The target is a DUF4911 domain-containing protein from Chryseosolibacter.

Target sequence: MENYRIYFEPGEEDDILEKLRRYNDIVIDNINTNSIGITIERDDAEVLYLKVMDRLDREVYSFRPHLRYSVDS

Starting nanobody, numbered sequentially along the chain: QVQLVESGGGSVQAGGSLRLSCAASGRTSSIKSMAWFRQAPGKERENVAVINLRNGKTYYAESVKGRFTISRDNAKNTVYLQMNSLKPEDTAVYYCAASEYYISSLNLRRLYAYWGQGTQVTVSS

All structures and effects described here are computed, and none has been confirmed by experiment.

## Mutant 1: Y102L

Y102L, in CDR3, is expected to enhance affinity. Like the tyrosine, leucine lies against target Asn24 and Val27 and forms a backbone hydrogen bond with Ile28, but it also reaches Ile26, perhaps fitting this strand more closely. Target Glu41 meanwhile trades a salt bridge with binder Arg54 for a hydrogen bond with binder Asn55. This mutant becomes the template, the best design so far, on which further edits are made.

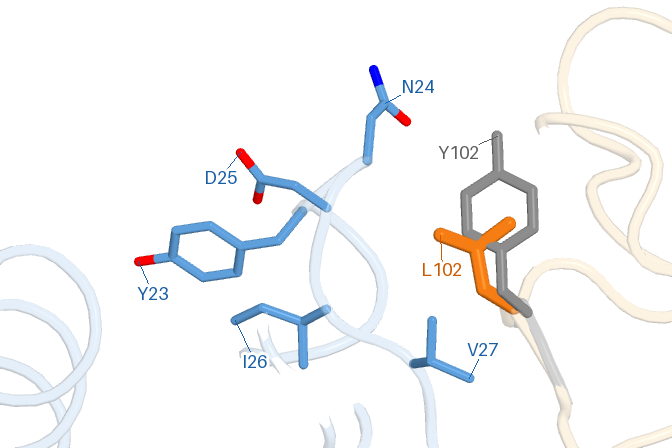
Y102L beside target residues Tyr23 to Val27, with the old side chain gray, the new one orange and the target blue. Each close-up shows one of several predicted models, with close polar atoms joined by dashes; some don't hold up in repeat predictions, and the text doesn't count them.

## Mutant 2: K32L+R110K

K32L+R110K ranks higher than the template. In CDR1, Leu32 replaces the lysine's hydrogen bonds to target Arg21 and Asn24 with packing against Arg22 and Asn24. Binder Ser30 and Glu100 also gain contact with Arg22, while Asn55 loses its bond.

In CDR3, Lys110 keeps the salt bridge to target Asp14, adds one to Glu13 and shifts from Ile31 to Leu17. Either edit could be responsible, and both are carried forward.

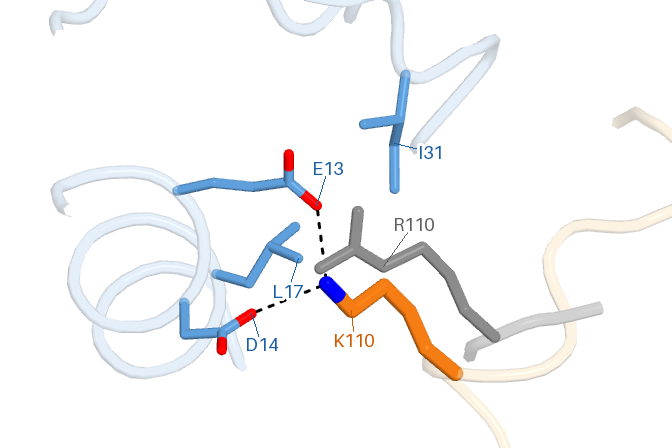
R110K with target Glu13, Asp14, Leu17 and Ile31.

## Mutant 3: R54F+E100Y

R54F+E100Y is predicted to diminish binding sharply, and the complex cannot be modelled reliably. In the template, Arg54 of CDR2 hydrogen-bonds to the backbone of target Asn24 and again pairs with Glu41, while Glu100 of CDR3 forms salt bridges with target Arg21 and Arg22. Uncharged rings cannot supply these ion pairs, though which edit costs more is unclear.

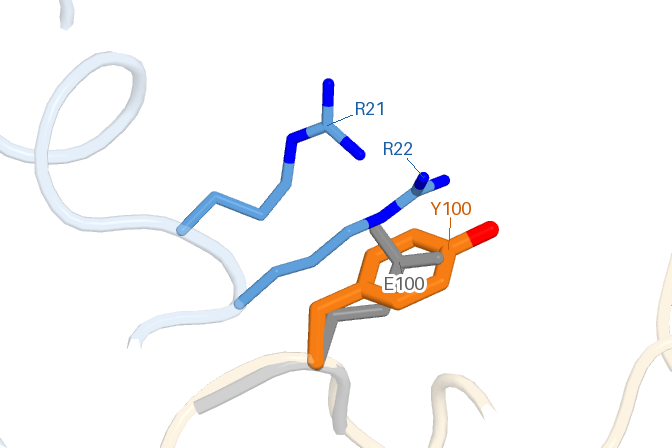
E100Y laid onto the template's pose, with target Arg21 and Arg22.

## Mutant 4: Y101D+S104N

Y101D+S104N ranks far lower, again without a trustworthy pose. The template's Tyr101 nestles among target Leu17, Leu20, Arg21 and Ile28, and its Ser104 hydrogen-bonds to Ile28 and Asp29. A short, charged aspartate probably suits that largely nonpolar pocket poorly, but the asparagine may contribute too.

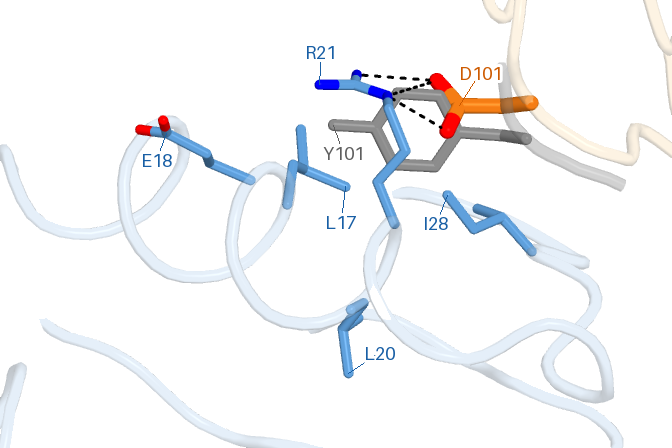
Y101D among target Leu17, Glu18, Leu20, Arg21 and Ile28.

## Mutant 5: E100R

On its own, E100R is computed to be strongly unfavorable. The salt bridges to target Arg21 and Arg22 disappear, and the new arginine puts positive charge beside Arg21. Binder Ser30 and Leu32 also lose their grip on this loop, although Asn55 regains Glu41. Charge repulsion is the likely cause.

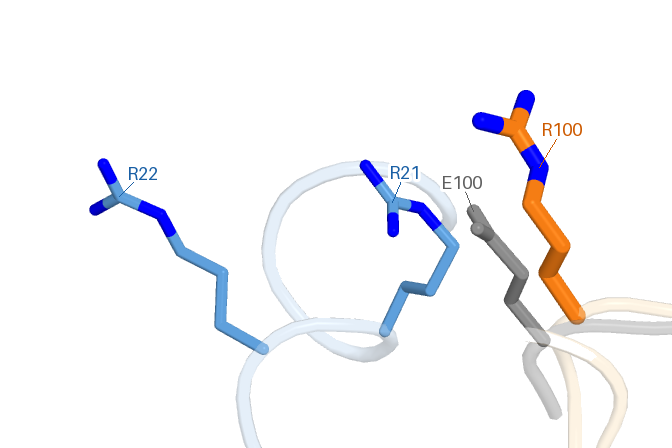
E100R next to target Arg21 and Arg22.

## Mutant 6: Y101F+K110A

Y101F+K110A is expected to reduce affinity. Phe101 retains the tyrosine's packing but lacks its hydrogen bond to the backbone of target Leu17. Ala110 makes no lasting contact, giving up Glu13, Asp14 and Leu17 on the target, and binder Leu32 slips off Asn24. The missing salt bridges are a plausible cause, although the edits are not separated here.

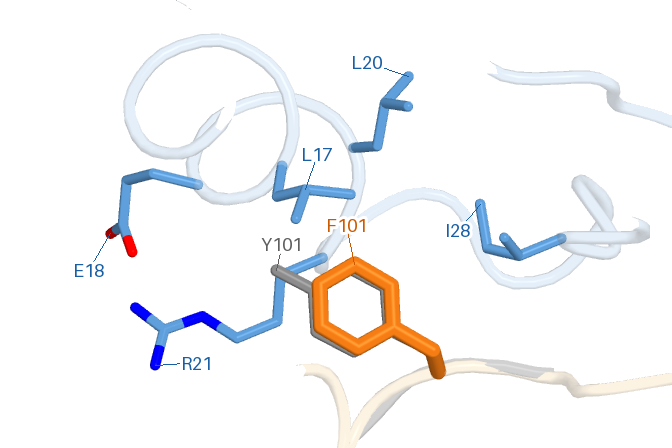
Y101F with target Leu17, Glu18, Leu20, Arg21 and Ile28.

## Mutant 7: R54S+S104A

With R54S+S104A, the design ranks lower. Ser54 only grazes target Asn24, losing the arginine's hydrogen bond and its salt bridge to Glu41. Ala104 preserves the backbone bond to target Ile28 but has no hydroxyl for Asp29. Both edits remove polar contacts, so either may matter.

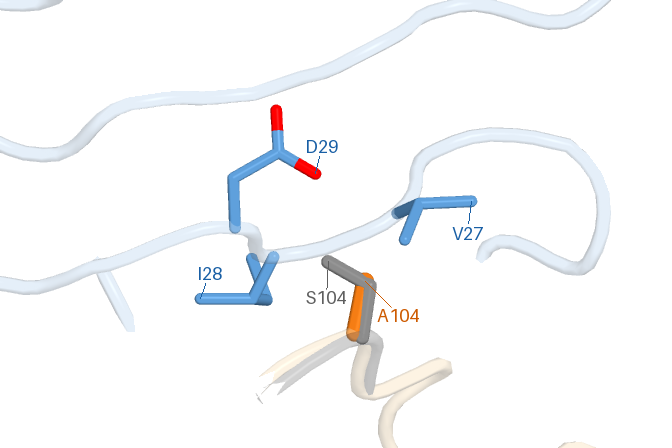
S104A beside target Val27, Ile28 and Asp29.

## Mutant 8: R54K+Y101L

R54K+Y101L is predicted to diminish binding greatly. Lys54 still bonds to the backbone of target Asn24 and rests against that residue, but misses Glu41. Leu101 touches target Leu20, Arg21 and Ile28 yet loses Leu17, as does binder Lys110. Leucine may be too small to span the pocket that the ring fills.

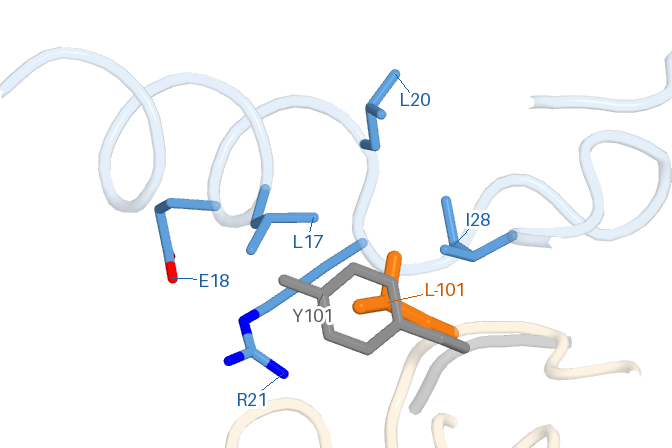
Y101L among target Leu17, Glu18, Leu20, Arg21 and Ile28.

## Mutant 9: R54H+L102F

The pair R54H+L102F ranks much lower. His54 has no persistent partner on the target. Phe102 keeps the backbone bond to target Ile28 but, like the original tyrosine, misses Ile26. Binder Ser30 and Leu32 also lose contacts with Arg22 and Asn24, respectively, so the cost may be spread over all three CDRs.

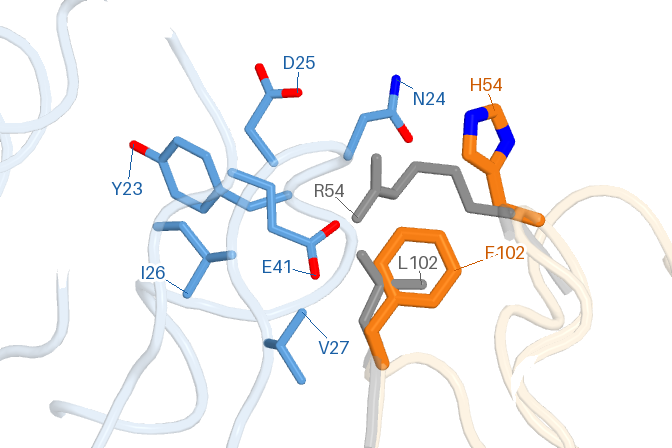
L102F and R54H with target Tyr23 to Val27 and Glu41.

## Mutant 10: K57R+S104H

K57R+S104H is computed to be highly unfavorable. In CDR2, Arg57 turns a glancing contact with target Glu41 into a salt bridge. His104 keeps the backbone bond to target Ile28 and leans on Val27, but loses the hydrogen bond to Asp29. Binder Leu108 gains Ile28, while Leu32 loses Asn24. A bulky ring may sit badly against the strand, and the new salt bridge does not rescue the pair.

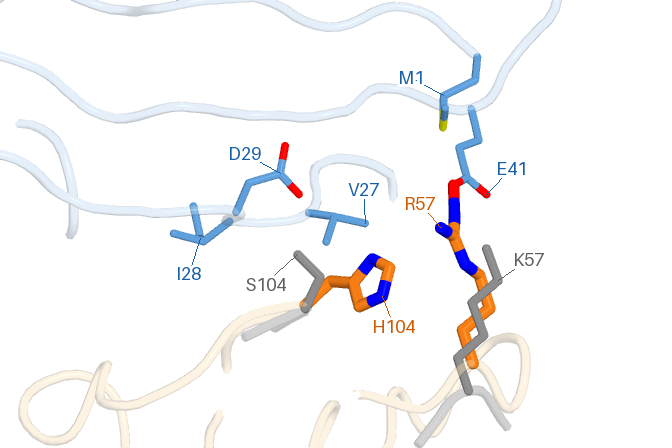
S104H and K57R near target Val27, Ile28, Asp29 and Glu41.

## Mutant 11: Y101F+L111V

Y101F+L111V is expected to reduce affinity substantially. Phe101 again fills its pocket without the hydrogen bond. Leu111 of CDR3 bridges target Leu17, Ile28 and Ile31, whereas valine merely brushes Ile31, probably leaving this hydrophobic patch poorly covered. Binder Leu108 picks up Ile28, but Lys110 loses Glu13 and Leu32 loses Asn24.

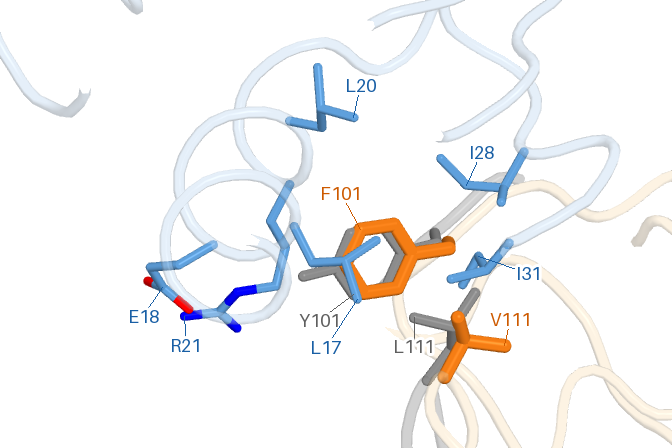
Y101F and L111V with target Leu17, Leu20, Arg21, Ile28 and Ile31.

## Mutant 12: L102F+L111P

L102F+L111P ranks far below the template, and its placement on the target is too uncertain to read. Both leucines normally cover nonpolar side chains of the target strand. Proline is shorter and restricts the backbone, so it could distort CDR3, although the ring at 102 may share the cost.

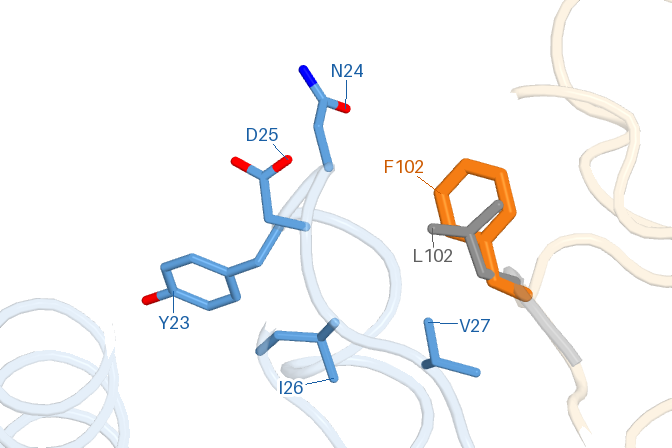
L102F beside target Tyr23 to Val27.

## Mutant 13: E100L+L102Y

For E100L+L102Y, predicted binding diminishes steeply, and no dependable complex emerges. Leu100 cannot form salt bridges with target Arg21 and Arg22, and Tyr102 reverses the favorable first edit. The two losses plausibly add up.

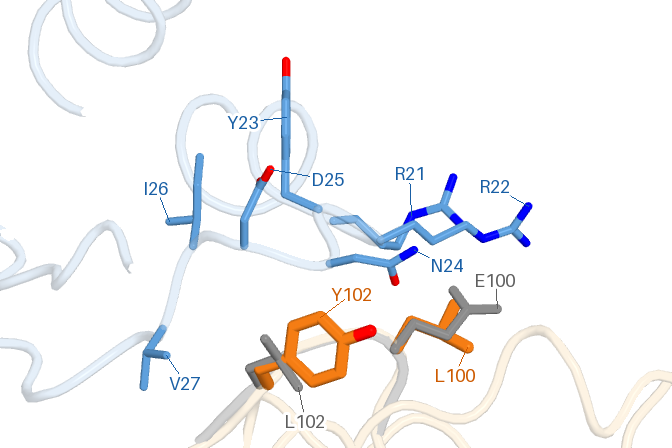
L102Y and E100L laid onto the template's pose, with target Arg21 to Val27.

## Mutant 14: R54N+Y101F

R54N+Y101F is predicted to boost binding. Asn54 keeps the hydrogen bond to the backbone of target Asn24 but gives up the Glu41 salt bridge. Phe101 keeps Leu17, Leu20, Arg21 and Ile28 on the target while losing the bond to Leu17.

No contact is gained, so the contacts do not explain the improvement, and neither edit can take sole credit. It does suggest that the losses in mutants 6 and 11 owe more to K110A and L111V than to Y101F. Both edits enter the template.

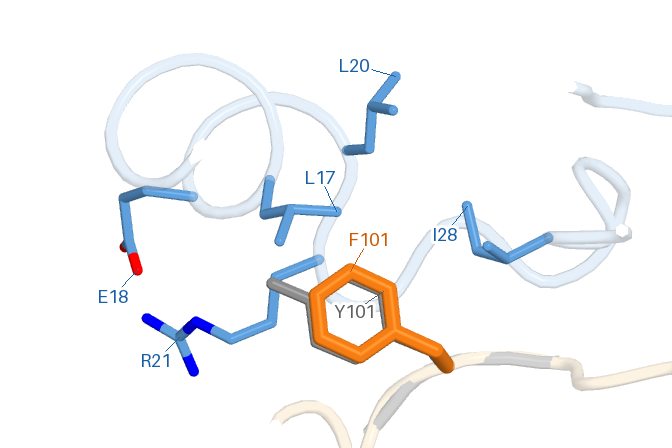
Y101F in relation to target Leu17, Glu18, Leu20, Arg21 and Ile28.

## Mutant 15: S105K

S105K, in CDR3, is computed to be unfavorable. The serine hydrogen-bonds to the backbone of target Asp29, whereas lysine lies across Asp29 and Asn30 without forming a salt bridge. Binder Ser104 gains a bond to Ile28, but that apparently does not compensate.

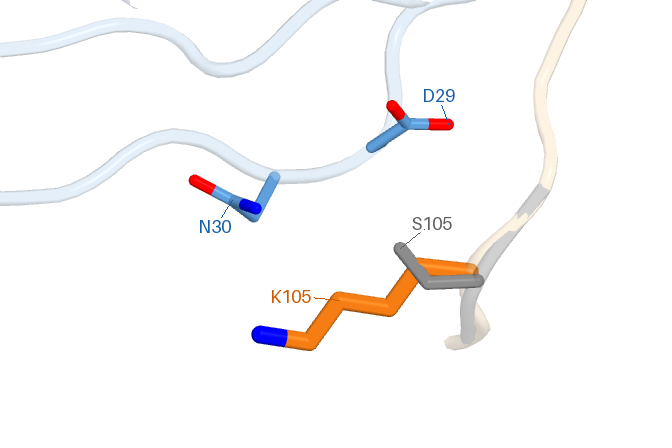
S105K against target Asp29 and Asn30.

## Mutant 16: S104R+L108W

S104R+L108W ranks far lower and yields no credible binding mode. In the template, Ser104 bonds to target Ile28 and Asp29, and Leu108 rests on Ile31. Both replacements are much larger and may crowd CDR3 off the strand.

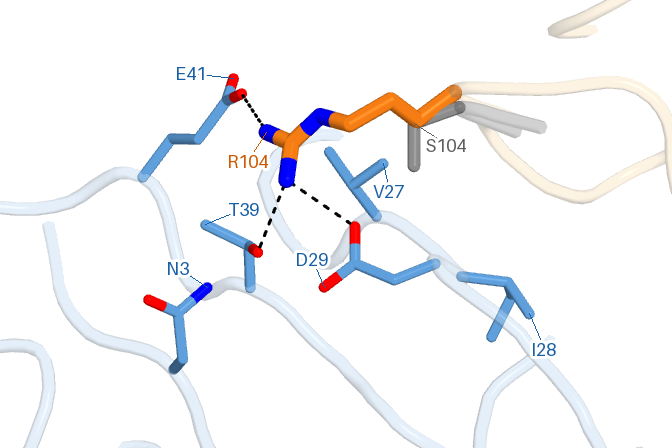
S104R near target Val27, Ile28, Asp29 and Glu41.

## Mutant 17: E100Y

E100Y alone is expected to reduce affinity. Tyrosine preserves the packing against target Arg21 and Arg22 and the backbone bond to Arg22, losing only the salt bridges. This points to the negative charge itself as useful, and its removal appears to cost less than its reversal in mutant 5.

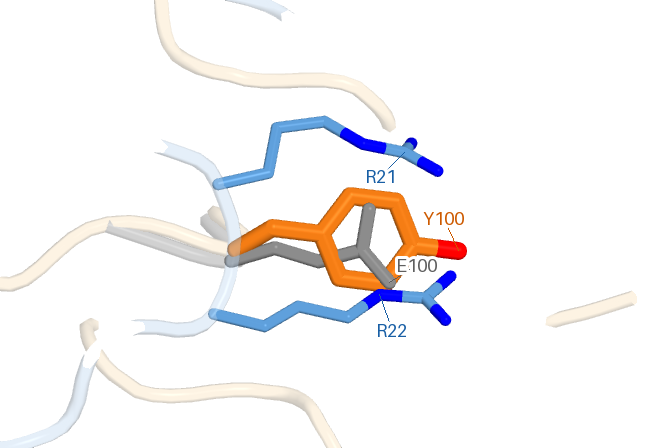
E100Y with target Arg21 and Arg22.

## Mutant 18: L111I

L111I is predicted to diminish binding markedly. Isoleucine touches the same target residues, Leu17, Ile28 and Ile31, and binder Lys110 even gains Ile31, so the contacts do not account for the drop. Branching close to the backbone, a feature shared with valine, may fit poorly here.

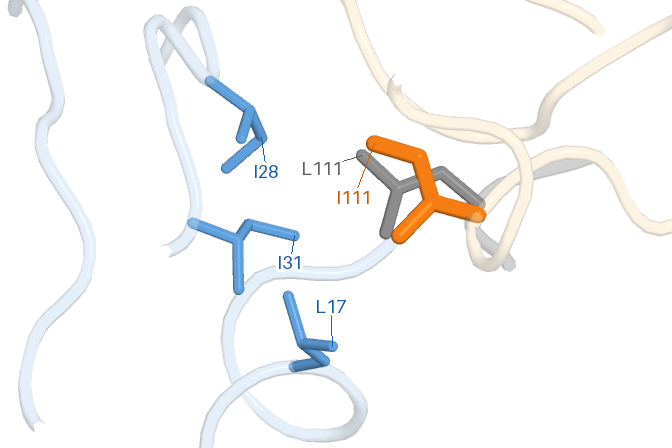
L111I with target Leu17, Ile28 and Ile31.

## The overall best design

Mutant 14 is the best design, carrying K32L+R54N+Y101F+Y102L+R110K. It ranks far higher than the starting nanobody, and its interface is predicted with confidence.

Final sequence: QVQLVESGGGSVQAGGSLRLSCAASGRTSSILSMAWFRQAPGKERENVAVINLNNGKTYYAESVKGRFTISRDNAKNTVYLQMNSLKPEDTAVYYCAASEFLISSLNLRKLYAYWGQGTQVTVSS

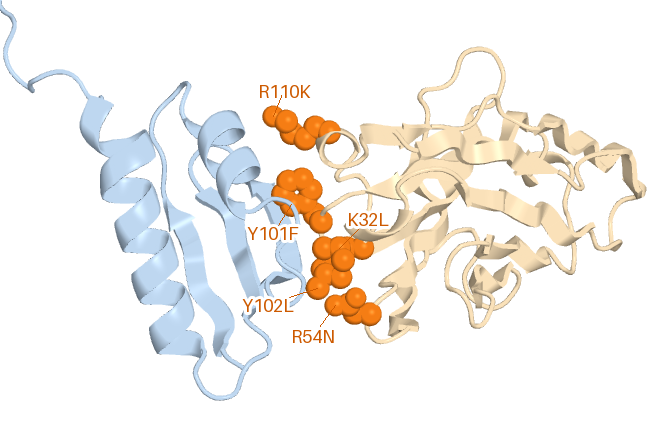
The final complex, with the target pale blue, the binder pale orange and side chains that differ from the start as orange spheres.

## What this target wants

The predictions favor a CDR3 that pairs its backbone with target Ile28, through binder positions 102 and 104, and covers the nonpolar surface between helix and strand. That calls for an aromatic ring at 101, leucine at 102 and specifically leucine at 111, with Leu108 resting on target Ile31. Small serines at 104 and 105 suit target Asp29.

Complementary charges flank this core: binder Glu100 faces Arg21 and Arg22, and Lys110 faces Glu13 and Asp14. Binder Leu32 and Asn54 hold the target loop around Asn24, though each is supported only as part of a double edit. A salt bridge to target Glu41 appears dispensable.

The predictions disfavor removing or reversing the charge at 100, tyrosine at 102, lysine at 105 and isoleucine at 111. On the weaker evidence of paired edits, they also argue against aspartate or leucine at 101, phenylalanine at 102, bulk at 104, alanine at 110, and valine or proline at 111.